The target is a GIY-YIG nuclease family protein from a Candidatus Saccharibacteria bacterium, possibly a single domain of it.

Target sequence: MALSTKTNLGNHQFTGPHRDASSLPALSGVYIITRLVNNQHEIIDVGESSNIAQRIPSHDRMNQWERVANDGFHVWTLLANATQRMLIEQAHRLAYNPVCGER

Starting antibody Fv, numbered sequentially along each chain: VH: QVQLVQSGSEVKKPGASVTVSCKASGYIFTDYLIHWVRQAPGQGLEWIGWIFPYDGNTNYGQKFEDRVSMTRETSISTAYMELRSLRSDDTAVYYCLTEDLRSTKDENYWGQGTLVTVSS VL: DIQMTQSPSTLSASVGDRVTITCRASQTVLFFLAWYQQKPGKAPNILIYKASNLINGVPARFSGGGSGTEFTLTISGLQPDDFATYYCQQSSGSAWTFGQGTKVEIK

In silico complex, binder last:
Amino acid sequence: MALSTKTNLGNHQFTGPHRDASSLPALSGVYIITRLVNNQHEIIDVGESSNIAQRIPSHDRMNQWERVANDGFHVWTLLANATQRMLIEQAHRLAYNPVCGER
Amino acid sequence: QVQLVQSGSEVKKPGASVTVSCKASGYIFTDYLIHWVRQAPGQGLEWIGWIFPYDGNTNYGQKFEDRVSMTRETSISTAYMELRSLRSDDTAVYYCLTEDLRSTKDENYWGQGTLVTVSS
Amino acid sequence: DIQMTQSPSTLSASVGDRVTITCRASQTVLFFLAWYQQKPGKAPNILIYKASNLINGVPARFSGGGSGTEFTLTISGLQPDDFATYYCQQSSGSAWTFGQGTKVEIK
């Protein structure tokens, strides 16, 4: 079980890493999925939801995150309202071109 | 149109190695995992492993870990599976197939299969 | 490894019959379960993904159900083209596992 901390991912300060669904906020925001490559987090997916805690455990790409993140994946969250979460998600997806999810 | 074209059939003796190739077209080669699956005559499907052409990372079934190597050449959109120390029970049709990481739909595309026969 | 067990192993049926094939997982695979059809001498074709979603172009007589550890494939109104071997496959983790297969034969 990893303790939640804050770190910068892109131009925003995200909370994480979350390895346990119980630590995810039941709130509106952006989530970033990472894997470890040479002890560095690599972004593998980005998304947004009105309820992150509900979205992540039922995510239809979770098996693909498990597949490409050999030692497990990490979740990072940023709380944001509906308009902001969509814009932030699009900006991060464009900037990082993650290996999972739509281009 | 996604297409996977595999190399031709092989006849090998026990103890030899075989390499099966899988050439992809019709999609971005680095977007999809390539899985390898085999089927012995009259038997079911057996998963061997996958390679991610994006970074070359692999995961092999425990049964195959010591004998299989999967590689790729991105410049020609081709994946390779080498199986070493062949035994007669390795006789099977070997398939490559895709997994699309960019979509929530799990459509996949299979190569035509490569028969590998291992006999004395 | 997650074991996938299909039942029955062989099924005899007539055109027009409703048939059901069951697939059980040794631990939960959530909804990450696919069904494949294979005819002799051909590669398998995926029919259903994520337990219940029909692949585009697959006839509506095919349906899938279940979650967790128990899943079904149902063919409503069996057609001559449906006599084949069917496999379930879990994709919930890093490794895949196939069921042993169910052969559907003409009665």

All structures and binding effects described here are predictions, and none comes from a measurement.

## Variant 1

With heavy Tyr54→Ser and light Phe32→Gly in place, the starting design is predicted to be by far the better binder, and it is kept. Heavy Tyr54 packs against target Val99, and light Phe32 lies against target Asp60, Met62 and Asn63. The variant cannot be placed reliably on the target. Removing two aromatic rings probably costs packing, but their shares cannot be separated.

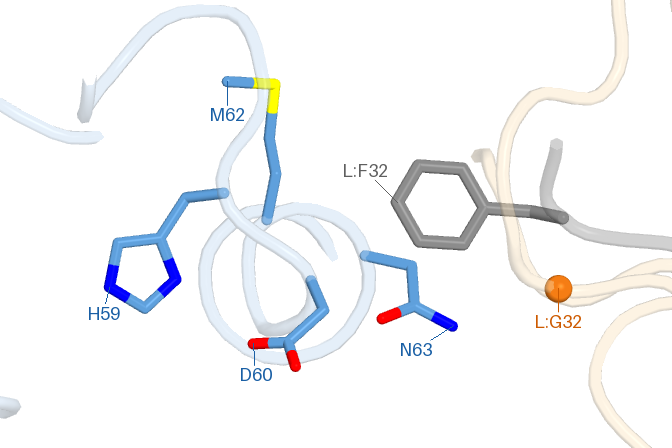
Light Phe32→Gly near target His59, Asp60, Met62 and Asn63, with the old side chain gray, the new residue orange and the target blue. Dashes in these pictures mark polar contacts in a single prediction; some don't hold up in repeat predictions, and the text doesn't count them.

## Variant 2

With heavy Asp100→His and light Ser92→Glu, the antibody may well bind much less avidly, so neither change is kept. Heavy Asp100 hydrogen-bonds to target Gln64 through its backbone, while light Ser92 only grazes target Asn63 and Glu66. No dependable binding arrangement emerges for the variant. Glutamate might be repelled by target Glu66, or the histidine ring might disturb the heavy CDR3 loop.

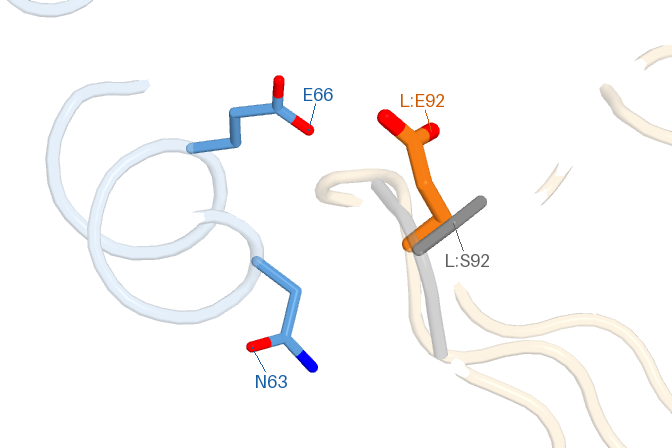
Light Ser92→Glu beside target Asn63 and Glu66.

## Variant 3

The interface with heavy Leu33→Asn and heavy Thr104→Ile is likely far worse than that of the starting design, which stays. Heavy Leu33 packs on target Arg67 and heavy Thr104 on target Asp60; after the changes, the docking is uncertain. An arginine has a hydrocarbon stem that leucine can cover, and polar asparagine may do this poorly. Isoleucine, meanwhile, would bring a wholly nonpolar side chain up to a charged one.

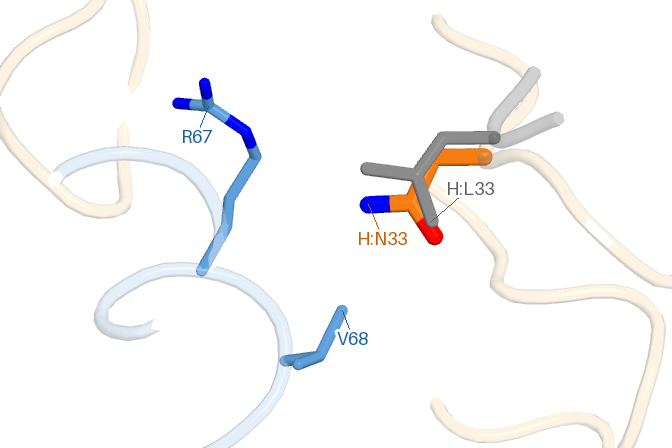
Heavy Leu33→Asn, overlaid on the earlier design's pose, with target Arg67 and Val68.

## Variant 4

Heavy Asp100→Asn and light Leu30→Lys, placed in the starting design, shift predicted binding favorably, and this becomes the best design so far. Heavy Asn100 keeps the backbone hydrogen bond to target Gln64, and light Lys30 brushes target Met62 as the leucine does. Elsewhere, heavy Arg102 loses a backbone bond to target Glu102, and light Phe32 loses its packing on target Met62.

These contacts do not explain the gain. Both changes make the antibody more positive, which may suit a site containing target Asp60 and Glu66.

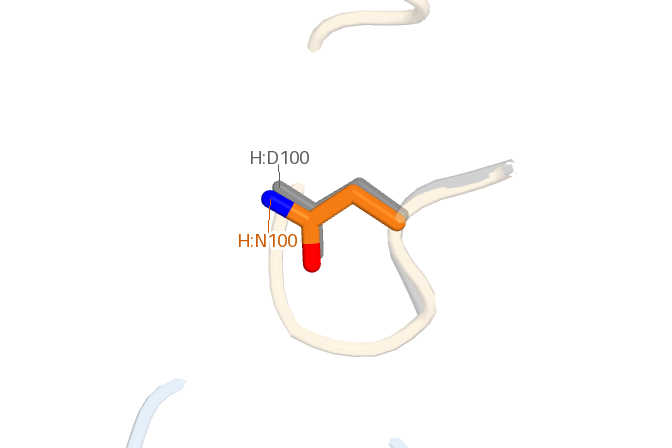
Heavy Asp100→Asn, with no target residue close enough to be drawn.

## Variant 5

Checked in silico, heavy Arg102→His looks like an upgrade, and it is carried forward. The arginine hydrogen-bonds to target Asn97 and to the backbone of target Pro98 and Gly101, but it also sits near the like charges of target Arg93 and Arg103. Histidine bonds to the backbone of target Val99 and Gly101, keeps the packing on target Val99, Gly101 and Arg103, and adds target Cys100. Heavy Thr104 loses its contact with target Arg61.

Since this is a single change, the gain belongs to it. The likely reason is that a mostly neutral ring still packs and hydrogen-bonds while relieving the repulsion.

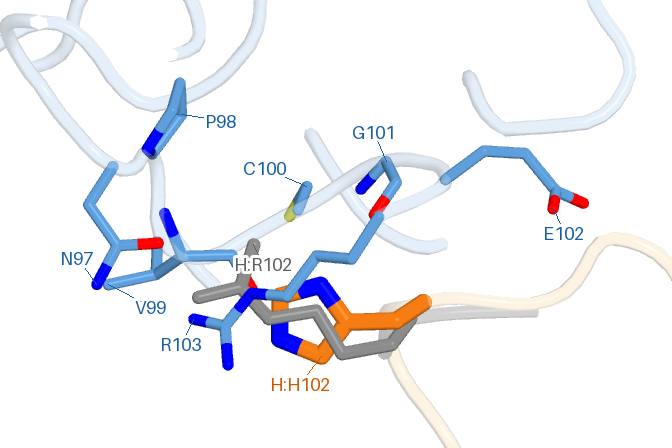
Heavy Arg102→His beside the target segment from Asn97 to Arg103.

## Variant 6

If heavy Tyr54→Thr and light Lys30→Asn are made, the best design so far is expected to remain much the stronger binder, so both are dropped. Heavy Tyr54 packs on target Val99 and here also hydrogen-bonds to target Glu42. Light Lys30 skims target Pro57 and Met62. Neither replacement holds a lasting contact with the target. As in variant 1, a small polar residue at heavy 54 may be a poor neighbor for valine, although the lost lysine charge could also matter.

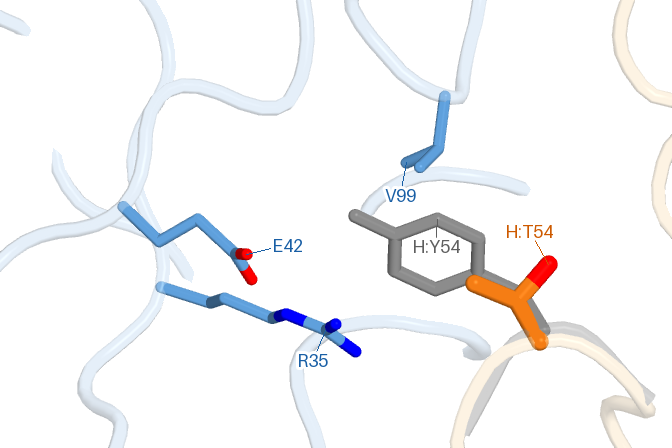
Heavy Tyr54→Thr with target Arg35, Glu42 and Val99.

## Variant 7

With heavy Leu101→Pro and heavy Ser103→Arg, the antibody is predicted to bind far less avidly, and the pair is discarded. Heavy Leu101 packs on target Gln64 and forms a backbone-to-backbone hydrogen bond with target Gly101, whereas heavy Ser103 has no persistent contact. The variant finds no convincing position on the target. Proline restricts the backbone and lacks an amide hydrogen, so it may distort the loop. The arginine also returns positive charge next to the position just relieved of it.

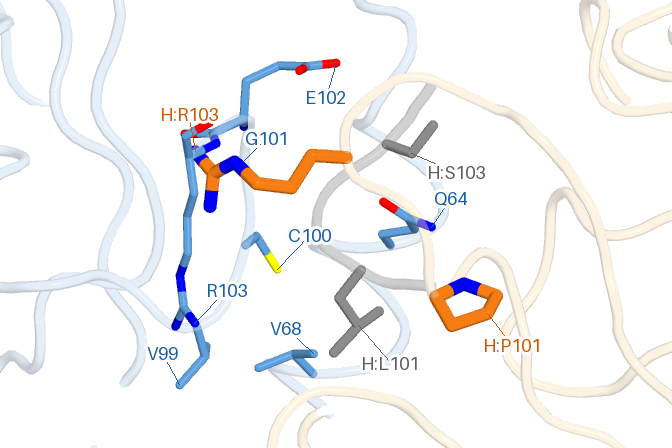
Heavy Leu101→Pro and Ser103→Arg, overlaid on the earlier design's pose, with target Gln64, Val68 and Val99 through Arg103.

## Variant 8

The modelled interface with heavy Leu33→Phe and heavy Phe52→Asn is far poorer than that of the best design so far, and neither change survives. Where heavy Leu33 packs on target Arg67, the phenylalanine only grazes target Arg67 and Val68. Heavy Phe52 covers target Val68 and Val99, but asparagine makes no stable contact.

Heavy Tyr54 also loses target Val99, and heavy Asn100 loses its bond to target Gln64. A new salt bridge from light Lys50 to target Asp60 apparently cannot compensate. The pattern suggests that the two valines need nonpolar cover, though either change could be responsible.

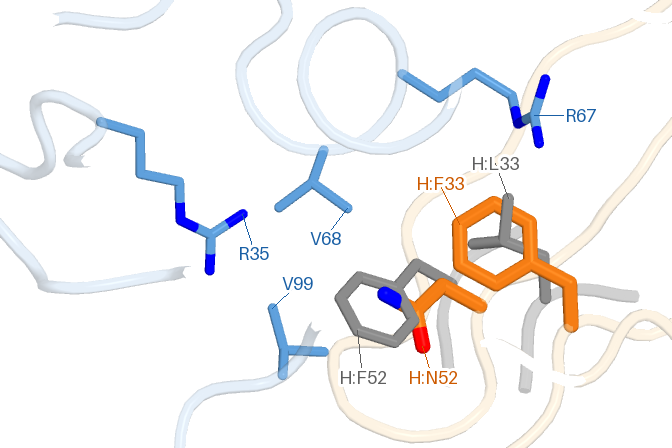
Heavy Phe52→Asn and Leu33→Phe with target Arg35, Arg67, Val68 and Val99.

## Variant 9

Light Ser92→Ala and light Gly93→His together move computed binding in a favorable direction, and both join the best design so far. Alanine, like serine, only brushes target Asn63 and Glu66, and histidine preserves the glycine's backbone hydrogen bond to target Arg67.

The differences appear elsewhere. Heavy Thr104 regains target Arg61 and light Phe32 regains target Met62, while light Lys50 stops packing on target Asp60 and heavy Asp55 nears the like charge of target Glu42. Replacing a flexible glycine may steady light CDR3, but the contacts do not single out a cause.

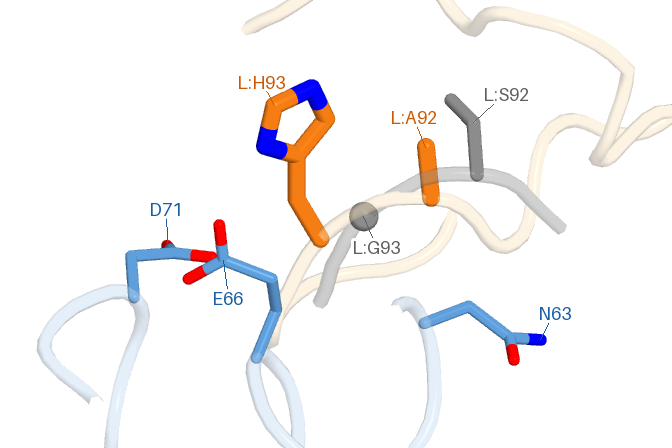
Light Gly93→His and Ser92→Ala with target Asn63, Glu66 and Asp71.

## Variant 10

In silico, heavy Leu101→Glu with light Ser91→Val looks like a major downgrade, and the best design so far stands. Heavy Leu101 now packs on target Gln64 and Val68 and still bonds to target Gly101. Light Ser91 hydrogen-bonds to target Asn63 and, through its backbone, to target Arg67. The variant has no trustworthy bound structure. Glutamate would put a charge against a nonpolar valine on the target, and light Val91 lacks the serine hydroxyl; either could be costly.

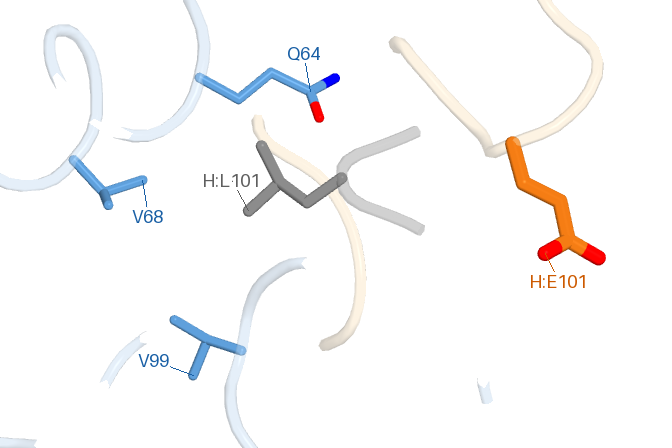
Heavy Leu101→Glu, overlaid on the earlier design's pose, with target Gln64, Val68 and Val99.

## Variant 11

With heavy Tyr54→Leu and light Ala95→Arg introduced, the best design so far is predicted to be outperformed, and this variant takes its place. The leucine makes only glancing contact with target Val99, where tyrosine packs. Light 95 has no steady target contact as either alanine or arginine. A new hydrogen bond does form between heavy Asn59 and target Asn70.

The gain may be indirect, and it cannot be assigned to either change. Evidently heavy 54 need not be aromatic. Comparison with variants 1 and 6 suggests that a sizable nonpolar side chain is enough.

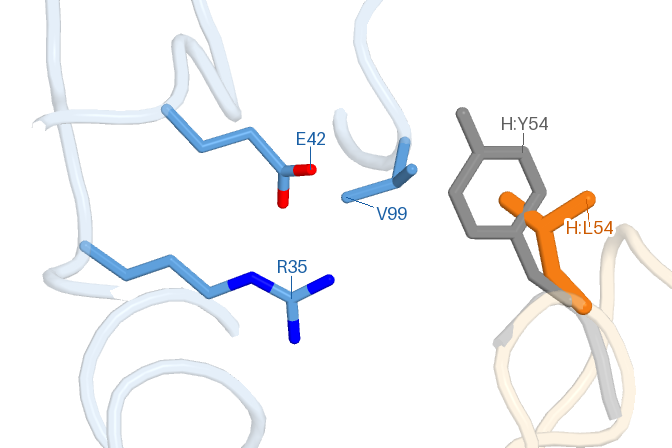
Heavy Tyr54→Leu with target Arg35, Glu42 and Val99.

## Variant 12

With heavy Leu101→Phe and light Ser94→Gly, the antibody will probably bind much more weakly, so both changes are set aside. Heavy Leu101 sits against target Gln64 and Val68. Light Ser94 packs on target Arg67 and Asn70, and hydrogen-bonds to the Arg67 backbone, to Asn70 and, through its own backbone, to target Asp71. The variant's placement is unresolved. Glycine removes a well-connected side chain, and phenylalanine may not fit the leucine's space. With proline and glutamate also faring poorly, heavy 101 appears selective, though each was tested with a second change.

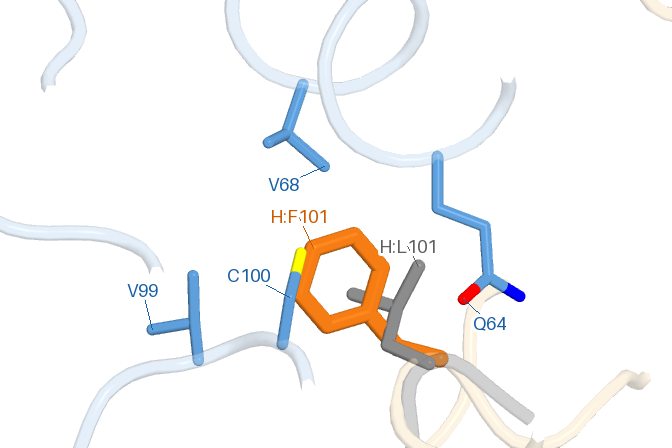
Heavy Leu101→Phe, overlaid on the earlier design's pose, with target Gln64, Val68, Val99 and Cys100.

## Variant 13

The interface with heavy Ser103→Lys and light Phe32→Leu is expected to be much worse than that of the best design so far, which is retained. Heavy Ser103 by now makes a backbone hydrogen bond to target Gln64, and light Phe32 spans target Asp60, Met62 and Asn63. No reliable complex is obtained. Leucine may not replace the ring's broad face, and lysine, like the arginine of variant 7, may be too long or too positive for heavy 103.

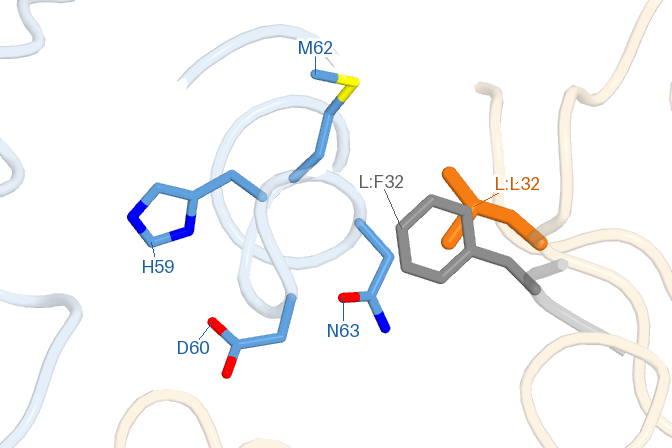
Light Phe32→Leu with target His59, Asp60, Met62 and Asn63.

## Variant 14

Heavy Leu33→Phe, placed alone in the best design so far, shifts predicted binding sharply for the worse and is not adopted. The ring keeps the leucine's packing on target Arg67 and adds target Val68. However, heavy Glu99 loses its hydrogen bond to target Gln64, heavy His102 leaves target Cys100, and light Ser94 loses its bond to the target Arg67 backbone.

The larger side chain probably wedges the surfaces apart, so a local gain in contact costs interactions on both chains. This change may therefore also have contributed to the loss in variant 8.

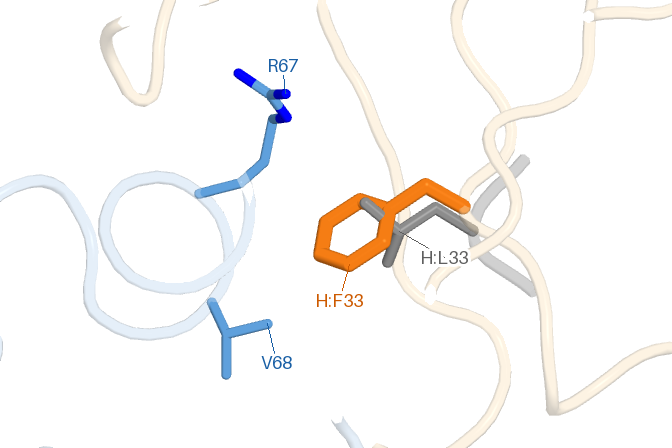
Heavy Leu33→Phe with target Arg67 and Val68.

## Variant 15

Evaluated computationally, heavy Thr104→Asp with light His93→Gly looks like a downgrade, and neither change is kept. Threonine packs on target Asp60 and Arg61, whereas aspartate loses that packing and brings a like charge close to Asp60. Light Gly93 retains the backbone bond to target Arg67 but gives up the packing that histidine now makes on target Asp71. Heavy Ser103 loses its bond to target Gln64, while light Ser91 gains a backbone bond to target Asn63. Repulsion and lost packing are both plausible causes.

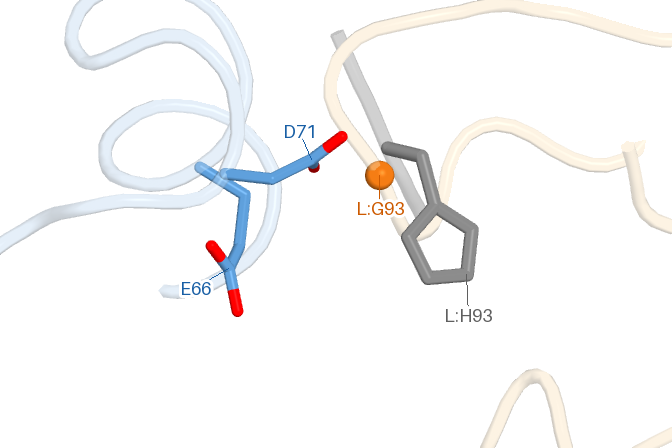
Light His93→Gly with target Glu66 and Asp71.

## The final design

The best design overall is variant 11. It carries heavy Tyr54→Leu, Asp100→Asn and Arg102→His, and light Leu30→Lys, Ser92→Ala, Gly93→His and Ala95→Arg. It is predicted to bind far better than the starting design, with a confidently modelled interface.

Final sequence: VH: QVQLVQSGSEVKKPGASVTVSCKASGYIFTDYLIHWVRQAPGQGLEWIGWIFPLDGNTNYGQKFEDRVSMTRETSISTAYMELRSLRSDDTAVYYCLTENLHSTKDENYWGQGTLVTVSS VL: DIQMTQSPSTLSASVGDRVTITCRASQTVKFFLAWYQQKPGKAPNILIYKASNLINGVPARFSGGGSGTEFTLTISGLQPDDFATYYCQQSAHSRWTFGQGTKVEIK

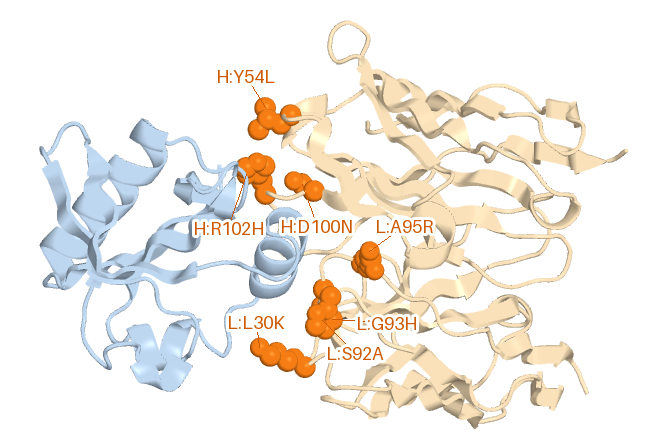
The whole final complex, with the target pale blue, the antibody pale orange and the side chains that differ from the start as orange spheres.

## What the target asks of a binder

The predictions favor a close fit around target Arg67 and its helix. Heavy Leu33, heavy Trp50 and light Trp96 pack on this arginine, heavy Glu99 forms a salt bridge with it, and light 91, 93 and 94 hydrogen-bond to it. Heavy CDR3 holds target Gln64, with leucine favored at heavy 101.

Around the helix, the models favor nonpolar cover for target Val99 from heavy Phe52, and a mostly neutral, hydrogen-bonding histidine at heavy 102, near target Arg93 and Arg103. Heavy Asp31 and Asp55 pair with target Arg103 and Arg35. The target stretch from Asp60 to Asn63 is met by light Phe31 and Phe32, light Lys30 and Lys50, and heavy Thr104. Small serines at light 91 and 94, and histidine at light 93, complete the contact.

The clearest things to avoid are phenylalanine at heavy 33 and arginine at heavy 102, since both were tested singly. Paired changes argue more tentatively against small polar residues at heavy 33, 52 and 54, replacing heavy Leu101 or light Phe32, long basic side chains at heavy 103, and acidic ones facing target Asp60 or Glu66.